# Minibinder design against a phage-related integrase

The target was a phage-related integrase from the Burkholderia cepacia complex.

Target sequence: MATPIVSKTARDKLPPRREPYFARVQSGLYVGFRKLAEGDGTWIARRRNEAGKQEYKALGTLPSFDDAVKATLEWSKAADAVDVRTELTH

Starting binder: SKKKMKKARKKYKKRIKKAKSEKEAEKIFEELIRKLFDAIEKGEITEDEFYSLMSWPFIFDLDDIFEERYGSNFIEFFYEVLAKEREKRKQ

Backbone model:
Amino acid sequence: MATPIVSKTARDKLPPRREPYFARVQSGLYVGFRKLAEGDGTWIARRRNEAGKQEYKALGTLPSFDDAVKATLEWSKAADAVDVRTELTH
Amino acid sequence: SKKKMKKARKKYKKRIKKAKSEKEAEKIFEELIRKLFDAIEKGEITEDEFYSLMSWPFIFDLDDIFEERYGSNFIEFFYEVLAKEREKRKQ
């Protein structure tokens, strides 16, 4: 069994729907692919922040799962840096 | 129907939290999936109802539990269980 959003072939076979299909990047960090009836589909990232709340970032149209994972990780690192900075100002 | 799905999610989440091992937790989830596929075949629920029960908030909650307790990737297990069950029922 393979996560259904890693390869283009797998993504092309997905039924279109409103909710994204998610894969886990690392603990508390996910990348999703929204399969559209027409077009290339769109990517979204989801993270659990230090407060335990869920945060989402629209990633747009990216050519591959690897690009989406890289964007997700970059966003998470930037968001973590903000969280640490906020904690240090207590 | 929505009330029944919310109750079923709560029941299985509670059972998974009470599991004494990763294998026991996995078997509980596999049981849920088998029962839902059986219900679809019997006409007791629709495919739309199945996916509504398997909502991403529910699946993410289970992933949090598996990560916290076992250090494992429930998302991959979720897809694996679905694929295995679908394959069994094509035969």

All structures and binding outcomes described here were computed, and no affinity measurements support them.

Round 1. The replacements p.Tyr51Leu/p.Asp64Ala/p.Ser72Pro were made in the starting binder, the first baseline. Tyr51 had grazed target Arg17, Asp64 had formed a salt bridge with target Arg48, and the Ser72 backbone had hydrogen-bonded to target Arg24. The variant was expected to fall far short of the baseline in binding. No reliable pose emerged. The lost charge or a proline-stiffened loop may have been responsible.

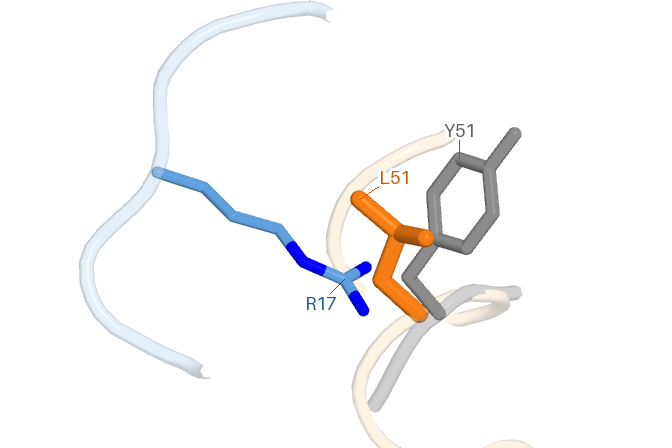
Close-up of p.Tyr51Leu near target Arg17, with the old side chain gray, the new one orange and target residues blue. Here and below, any dashes link polar atoms that lie close in one sampled model; only those that persist from model to model count as bonds in the text.

Round 2. In helix 5, p.Glu76Asp/p.Tyr79Trp altered a residue that brushed target Thr3 and one that packed against target Thr3 and Pro4 while hydrogen-bonding to the Phe22 backbone. The pair was predicted to strengthen binding and became the baseline. Trp79 kept the tyrosine's contacts, Asp76 remained peripheral, and binder Ile75 gained packing on target Ala23. The larger ring may have covered the target's N-terminal segment better, although neither replacement was tested alone.

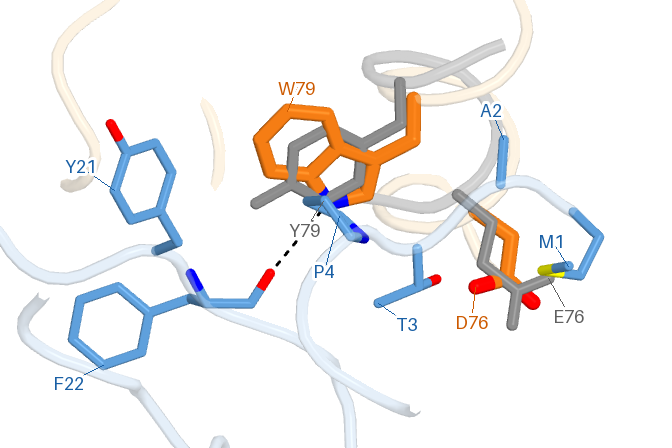
Close-up of p.Glu76Asp/p.Tyr79Trp with target Met1 to Pro4, Tyr21 and Phe22.

Round 3. Binder Glu80, which packed on target Met1 and hydrogen-bonded to its backbone, was shortened by p.Glu80Asp. Modelled binding held roughly steady, and the baseline was kept. Asp80 retained the hydrogen bond without the packing, suggesting that this packing mattered little.

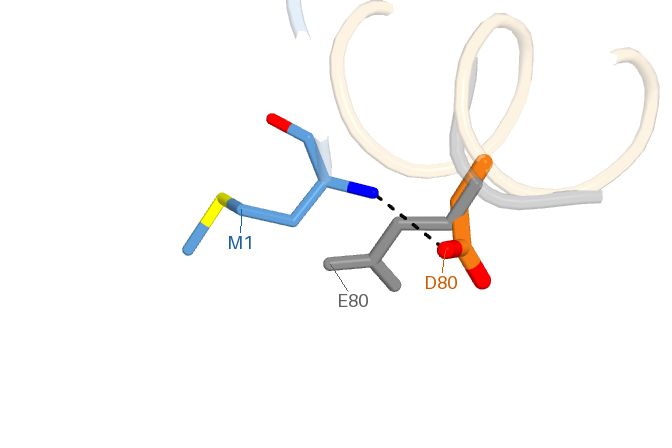
Close-up of p.Glu80Asp with target Met1.

Round 4. The replacements p.Glu67Asp/p.Asn73Asp/p.Ile75Val surrounded target Arg24, against which all three original residues packed. Glu67 also formed a salt bridge with it and packed on and hydrogen-bonded to target Ser27, while Ile75 also lay against target Ala23 and Tyr30. The set improved predicted binding and was carried forward. Most contacts survived, and binder Trp79 reached target Ala2, although packing was lost on Ser27, between binder Asp63 and Arg24, and between binder Glu80 and Met1. Extra negative charge near the arginine may have helped, but individual contributions were unresolved.

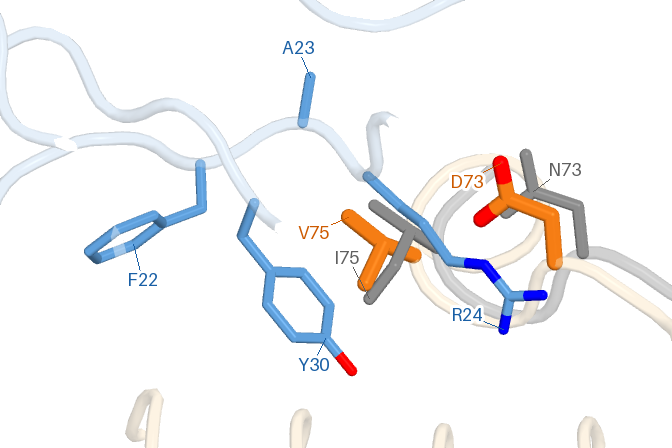
Close-up of p.Asn73Asp/p.Ile75Val with target Phe22, Ala23, Arg24 and Tyr30.

Round 5. Next came p.Ser55Asp/p.Asp63Glu/p.Val75Ala. Ser55 had no lasting target contact. Asp63 formed a salt bridge with target Arg24 and both hydrogen-bonded to and packed on target Tyr30, and Val75 rested on target Ala23, Arg24 and Tyr30. This variant was expected to bind far less well than the baseline. It could not be docked reliably. A longer acid may have misplaced the carboxylate, and alanine offered less nonpolar surface.

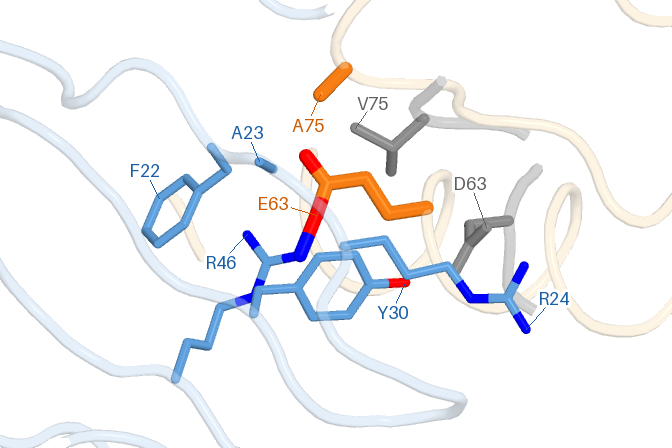
Close-up of p.Asp63Glu/p.Val75Ala with target Phe22 to Arg24, Tyr30 and Arg46.

Round 6. Before p.Asp73Glu/p.Trp79Ser, Asp73 packed on target Arg24, and Trp79 covered target Ala2, Thr3, Pro4 and Tyr21 and hydrogen-bonded to the Phe22 backbone. The pair was predicted to weaken binding severely. The pose became uncertain, plausibly because serine could not supply the broad surface of an aromatic ring.

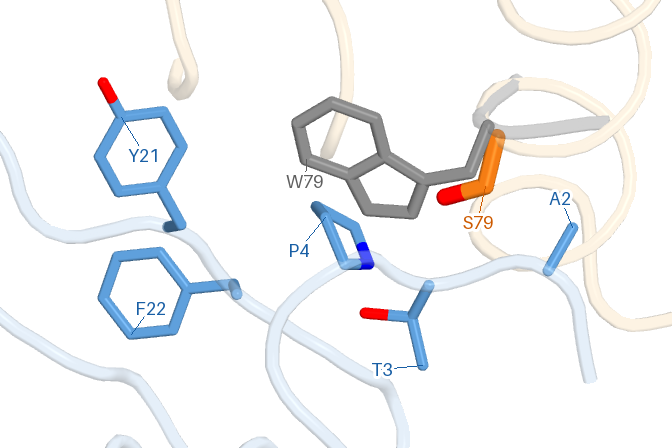
Close-up of p.Trp79Ser, overlaid on the baseline pose, with target Ala2 to Pro4, Tyr21 and Phe22.

Round 7. The pair p.Tyr51Trp/p.Asp67Met replaced a tyrosine that now packed on target Arg17 and an aspartate that bridged to target Arg24 and hydrogen-bonded to Ser27. With both introduced, modelled binding declined steeply. The pose shifted, and Trp51 engaged target Arg17 and Tyr21, but Met67 only skimmed Ser27. Binder Asp73 gained a salt bridge to Arg24, while binder Asp63 lost its own, along with its packing on target Tyr30. Removing the acid at 67 probably unsettled the network around Arg24.

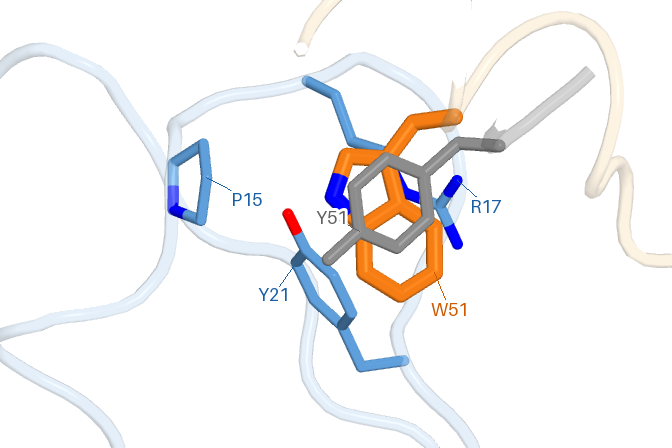
Close-up of p.Tyr51Trp with target Pro15, Arg17 and Tyr21.

Round 8. In helix 3, p.Tyr51Trp/p.Ser52Asp changed the tyrosine on target Arg17 and a serine that scarcely reached the same arginine. The pair improved predicted binding and became the baseline. Trp51 packed on target Arg17 and Tyr21, Asp52 formed a salt bridge with Arg17, and binder Trp56 gained a backbone hydrogen bond to target Glu19. A broad ring and a neighbouring acid appeared to suit the flat, cationic arginine head. Because Trp51 was shared with round 7, this result further implicated Met67 in that decline.

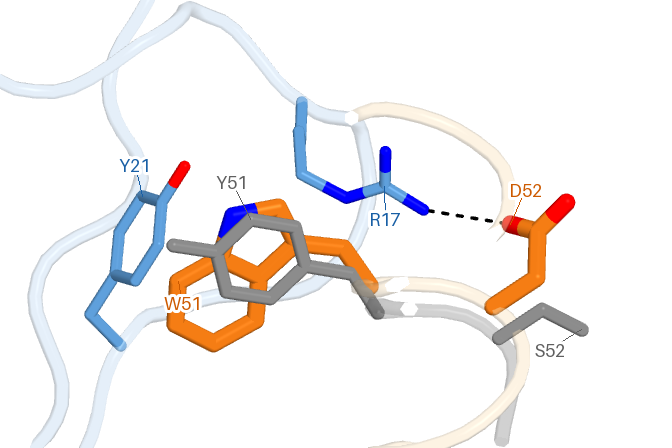
Close-up of p.Tyr51Trp/p.Ser52Asp with target Arg17 and Tyr21.

Round 9. The replacements p.Asp52Val/p.Trp56Tyr affected the acid paired with target Arg17 and a tryptophan that packed on target Glu19, Tyr21 and Phe22 and hydrogen-bonded to Glu19 and the Pro20 backbone. The variant was expected to trail the baseline by a wide margin. Val52 made no stable contact, and binder Asp48 also lost its salt bridge to Arg17. Tyr56 found new hydrogen bonds to Arg17 and the Phe22 backbone but left Tyr21. These bonds apparently did not offset the lost charge pairing and packing.

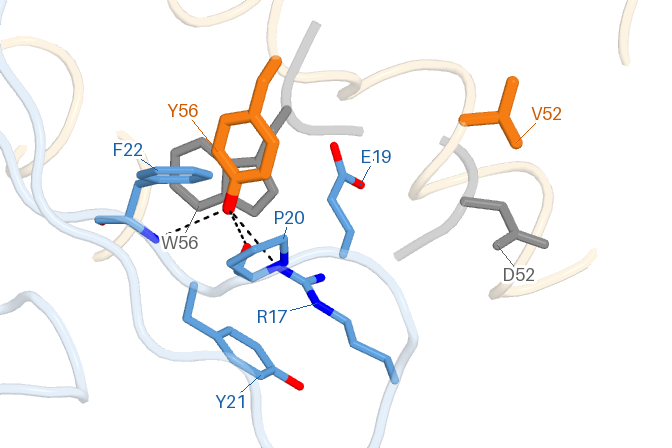
Close-up of p.Asp52Val/p.Trp56Tyr with target Arg17 and Glu19 to Phe22.

Round 10. Both residues changed by p.Asp63Asn/p.Val75Ser had contacted target Arg24 and Tyr30, and Val75 had also touched Ala23. The calculations predicted much weaker binding. No dependable pose was found. Asparagine lacked the charge for a salt bridge and serine put a hydroxyl into a packing site, so either could have contributed.

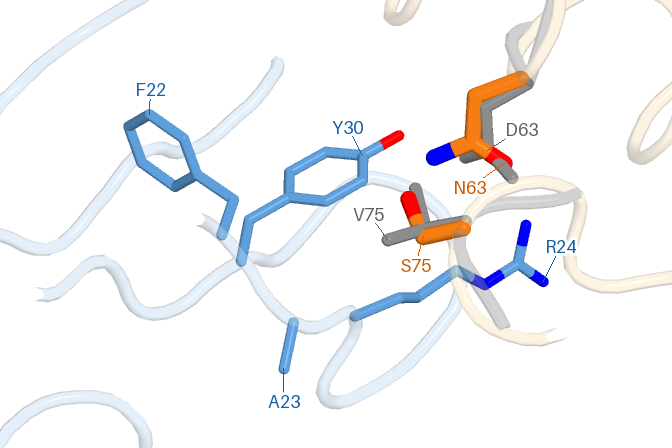
Close-up of p.Asp63Asn/p.Val75Ser, overlaid on the baseline pose, with target Phe22 to Arg24 and Tyr30.

Round 11. The single replacement p.Phe60Ala removed a helix 4 ring that lay against the target strand residues Phe22, Tyr30 and Arg46. Modelled binding fell sharply, and the binder had no well-defined placement. With nothing else changed, the result suggested that this ring anchored the binder on the target's aromatic patch.

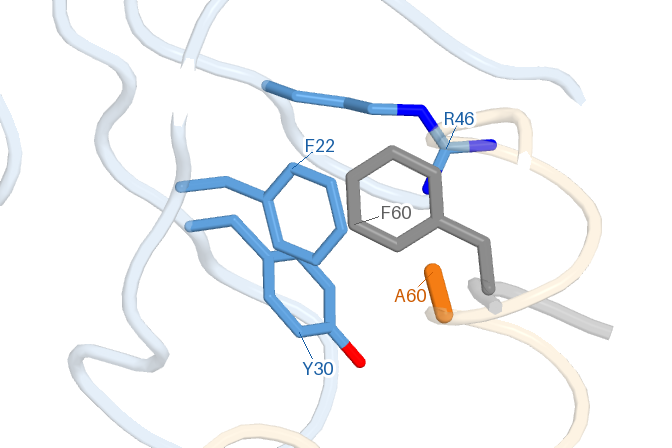
Close-up of p.Phe60Ala with target Phe22, Tyr30 and Arg46.

Round 12. The pair p.Asp48Trp/p.Val75Leu changed an aspartate held to target Arg17 by a salt bridge and a backbone hydrogen bond, and the valine on target Ala23, Arg24 and Tyr30. It greatly weakened predicted binding. Leu75 kept the valine's contacts and added target Phe22, but Trp48 merely grazed target Pro16, and the salt bridge from binder Asp52 disappeared too. Losing the acidic grip on Arg17 was the likelier cause.

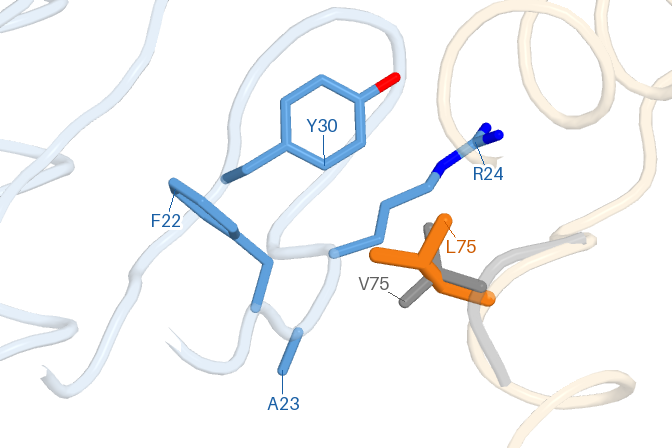
Close-up of p.Val75Leu with target Phe22 to Arg24 and Tyr30.

Round 13. In p.Pro57Ala/p.Asp63Phe/p.Asp76Asn, Pro57 and Asp76 had lightly touched target Glu19 and Thr3, respectively, while Asp63 had engaged target Arg24 and Tyr30. The variant was expected to fall well below the baseline in binding. Its pose was unreliable, possibly because phenylalanine could supply neither of the polar bonds made by Asp63.

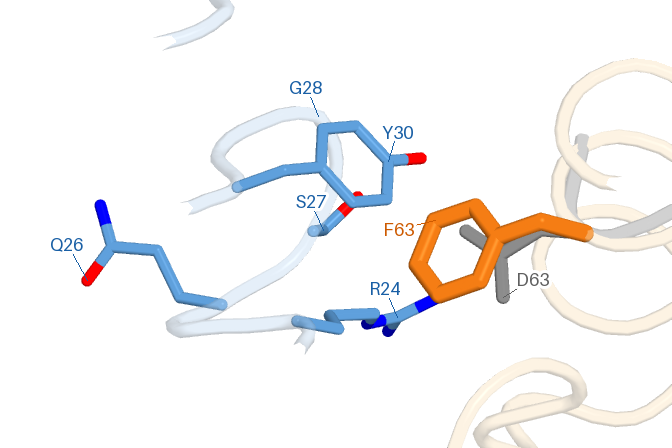
Close-up of p.Asp63Phe, overlaid on the baseline pose, with target Arg24, Gln26 to Gly28 and Tyr30.

Round 14. The pair p.Phe60Val/p.Asp76Gln replaced the ring on target Phe22, Tyr30 and Arg46 and the acid bordering target Thr3. It was predicted to weaken binding substantially. Val60 no longer reached Phe22, and Gln76 made no lasting contact. Binder Ile59 picked up Phe22, while binder Trp56 gained Tyr30 and Arg46 but left target Glu19, and the salt bridge from binder Asp52 to target Arg17 broke. Neighbours seemed to fill in for the missing ring at the expense of other contacts.

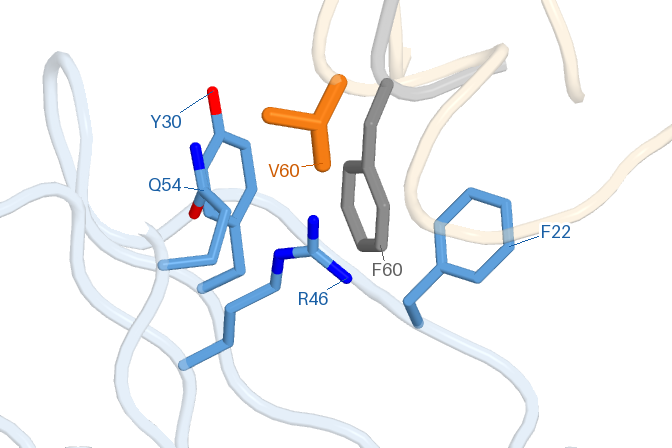
Close-up of p.Phe60Val with target Phe22, Tyr30, Arg46 and Gln54.

Round 15. The replacements p.Asp63Asn/p.Asp73Asn neutralized the residue bonded to target Arg24 and Tyr30 and the loop residue packed on Arg24. Modelled binding dropped heavily, and no trustworthy pose remained. Asn73 had been compatible with docking in the starting binder, so the lost charge at 63 was the stronger suspect.

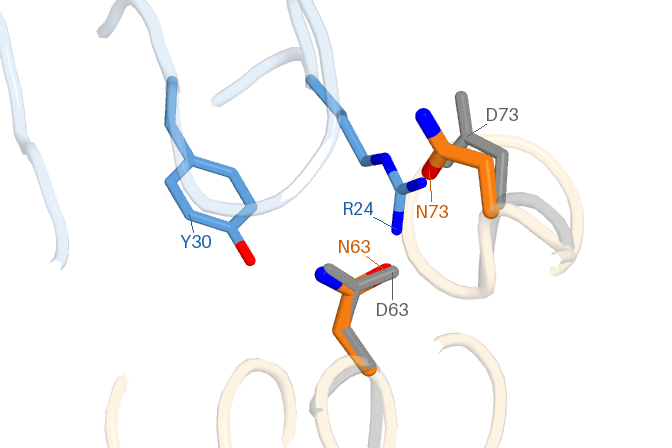
Close-up of p.Asp63Asn/p.Asp73Asn, overlaid on the baseline pose, with target Arg24 and Tyr30.

Round 16. Binder Asp76, in marginal contact with target Thr3, was changed alone by p.Asp76Val. This improved predicted binding, and the variant became the baseline. Val76 touched Thr3 just as lightly, so the contacts did not explain the gain.

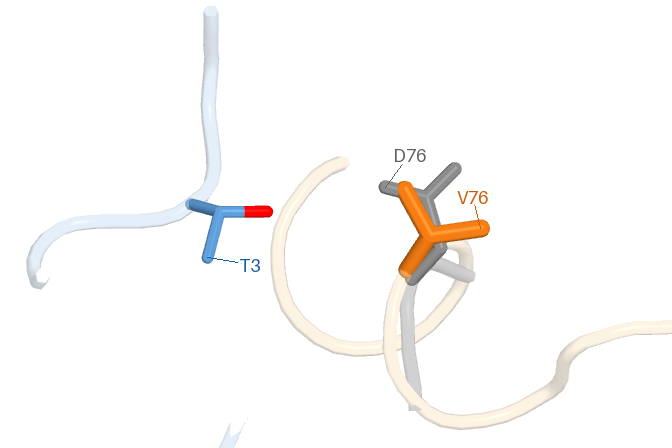
Close-up of p.Asp76Val with target Thr3.

Round 17. The pair p.Asp48Glu/p.Asp63Tyr altered an acid paired with target Arg17 and the acid engaging target Arg24 and Tyr30. The variant was expected to be a far poorer binder than the baseline. It adopted a different pose, in which Glu48 had no steady partner and Tyr63 packed on target Phe22 and Tyr30. Aromatic packing apparently could not make up for the lost salt bridges.

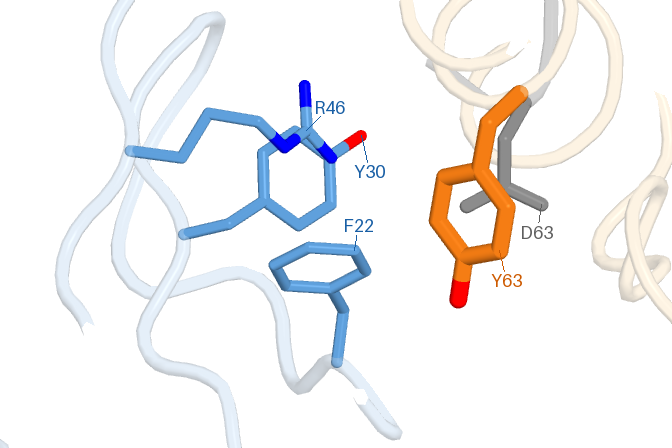
Close-up of p.Asp63Tyr, with the old binder overlaid on the new pose, near target Phe22, Tyr30 and Arg46.

Round 18. The replacement p.Val75Trp enlarged the side chain seated on target Ala23, Arg24 and Tyr30. It was predicted to weaken binding drastically. No credible pose was obtained, probably because the indole was too bulky for a site that had accommodated valine, isoleucine and leucine.

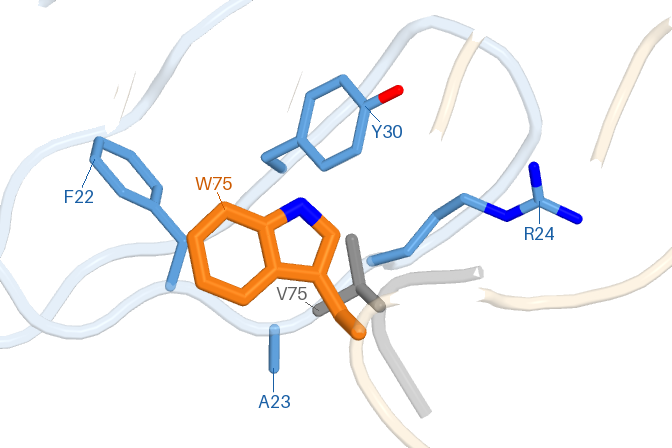
Close-up of p.Val75Trp with target Phe22 to Arg24 and Tyr30.

The best design was the round 16 variant, which differed from the start by p.Tyr51Trp/p.Ser52Asp/p.Glu67Asp/p.Asn73Asp/p.Ile75Val/p.Glu76Val/p.Tyr79Trp. It was predicted to bind far better than the starting binder, and its interface was modelled with confidence.

Final sequence: SKKKMKKARKKYKKRIKKAKSEKEAEKIFEELIRKLFDAIEKGEITEDEFWDLMSWPFIFDLDDIFDERYGSDFVVFFWEVLAKEREKRKQ

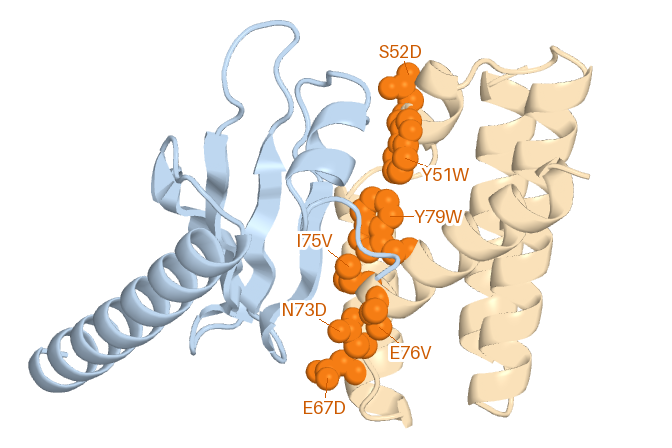
The whole final complex, with the target pale blue, the binder pale orange and side chains that differ from the start shown as orange spheres.

Overall, the predictions favored aromatic packing on the target's strands, flanked by acids facing its arginines. Binder Phe60 covered target Phe22, Tyr30 and Arg46, Trp56 lay along target Glu19 to Phe22, and Trp79 joined the target's N-terminal segment to Tyr21 and Phe22. Target Arg17 was best served by binder Asp48, Trp51 and Asp52, target Arg24 by Asp63 and Asp67 with Asp73 alongside, and target Arg48 by Asp64. Binder position 75 suited a modest aliphatic side chain, and valine was preferred to aspartate at 76 for unclear reasons.

The predictions argued against shrinking the aromatic anchors, placing a bulky ring at 75, or removing the acids that formed salt bridges. Every variant lacking Asp63 fared much worse, even with glutamate there, although that residue was never changed alone. Only the effects at positions 60, 75, 76 and 80 were isolated by single replacements, so the other preferences remained inferences from combined changes.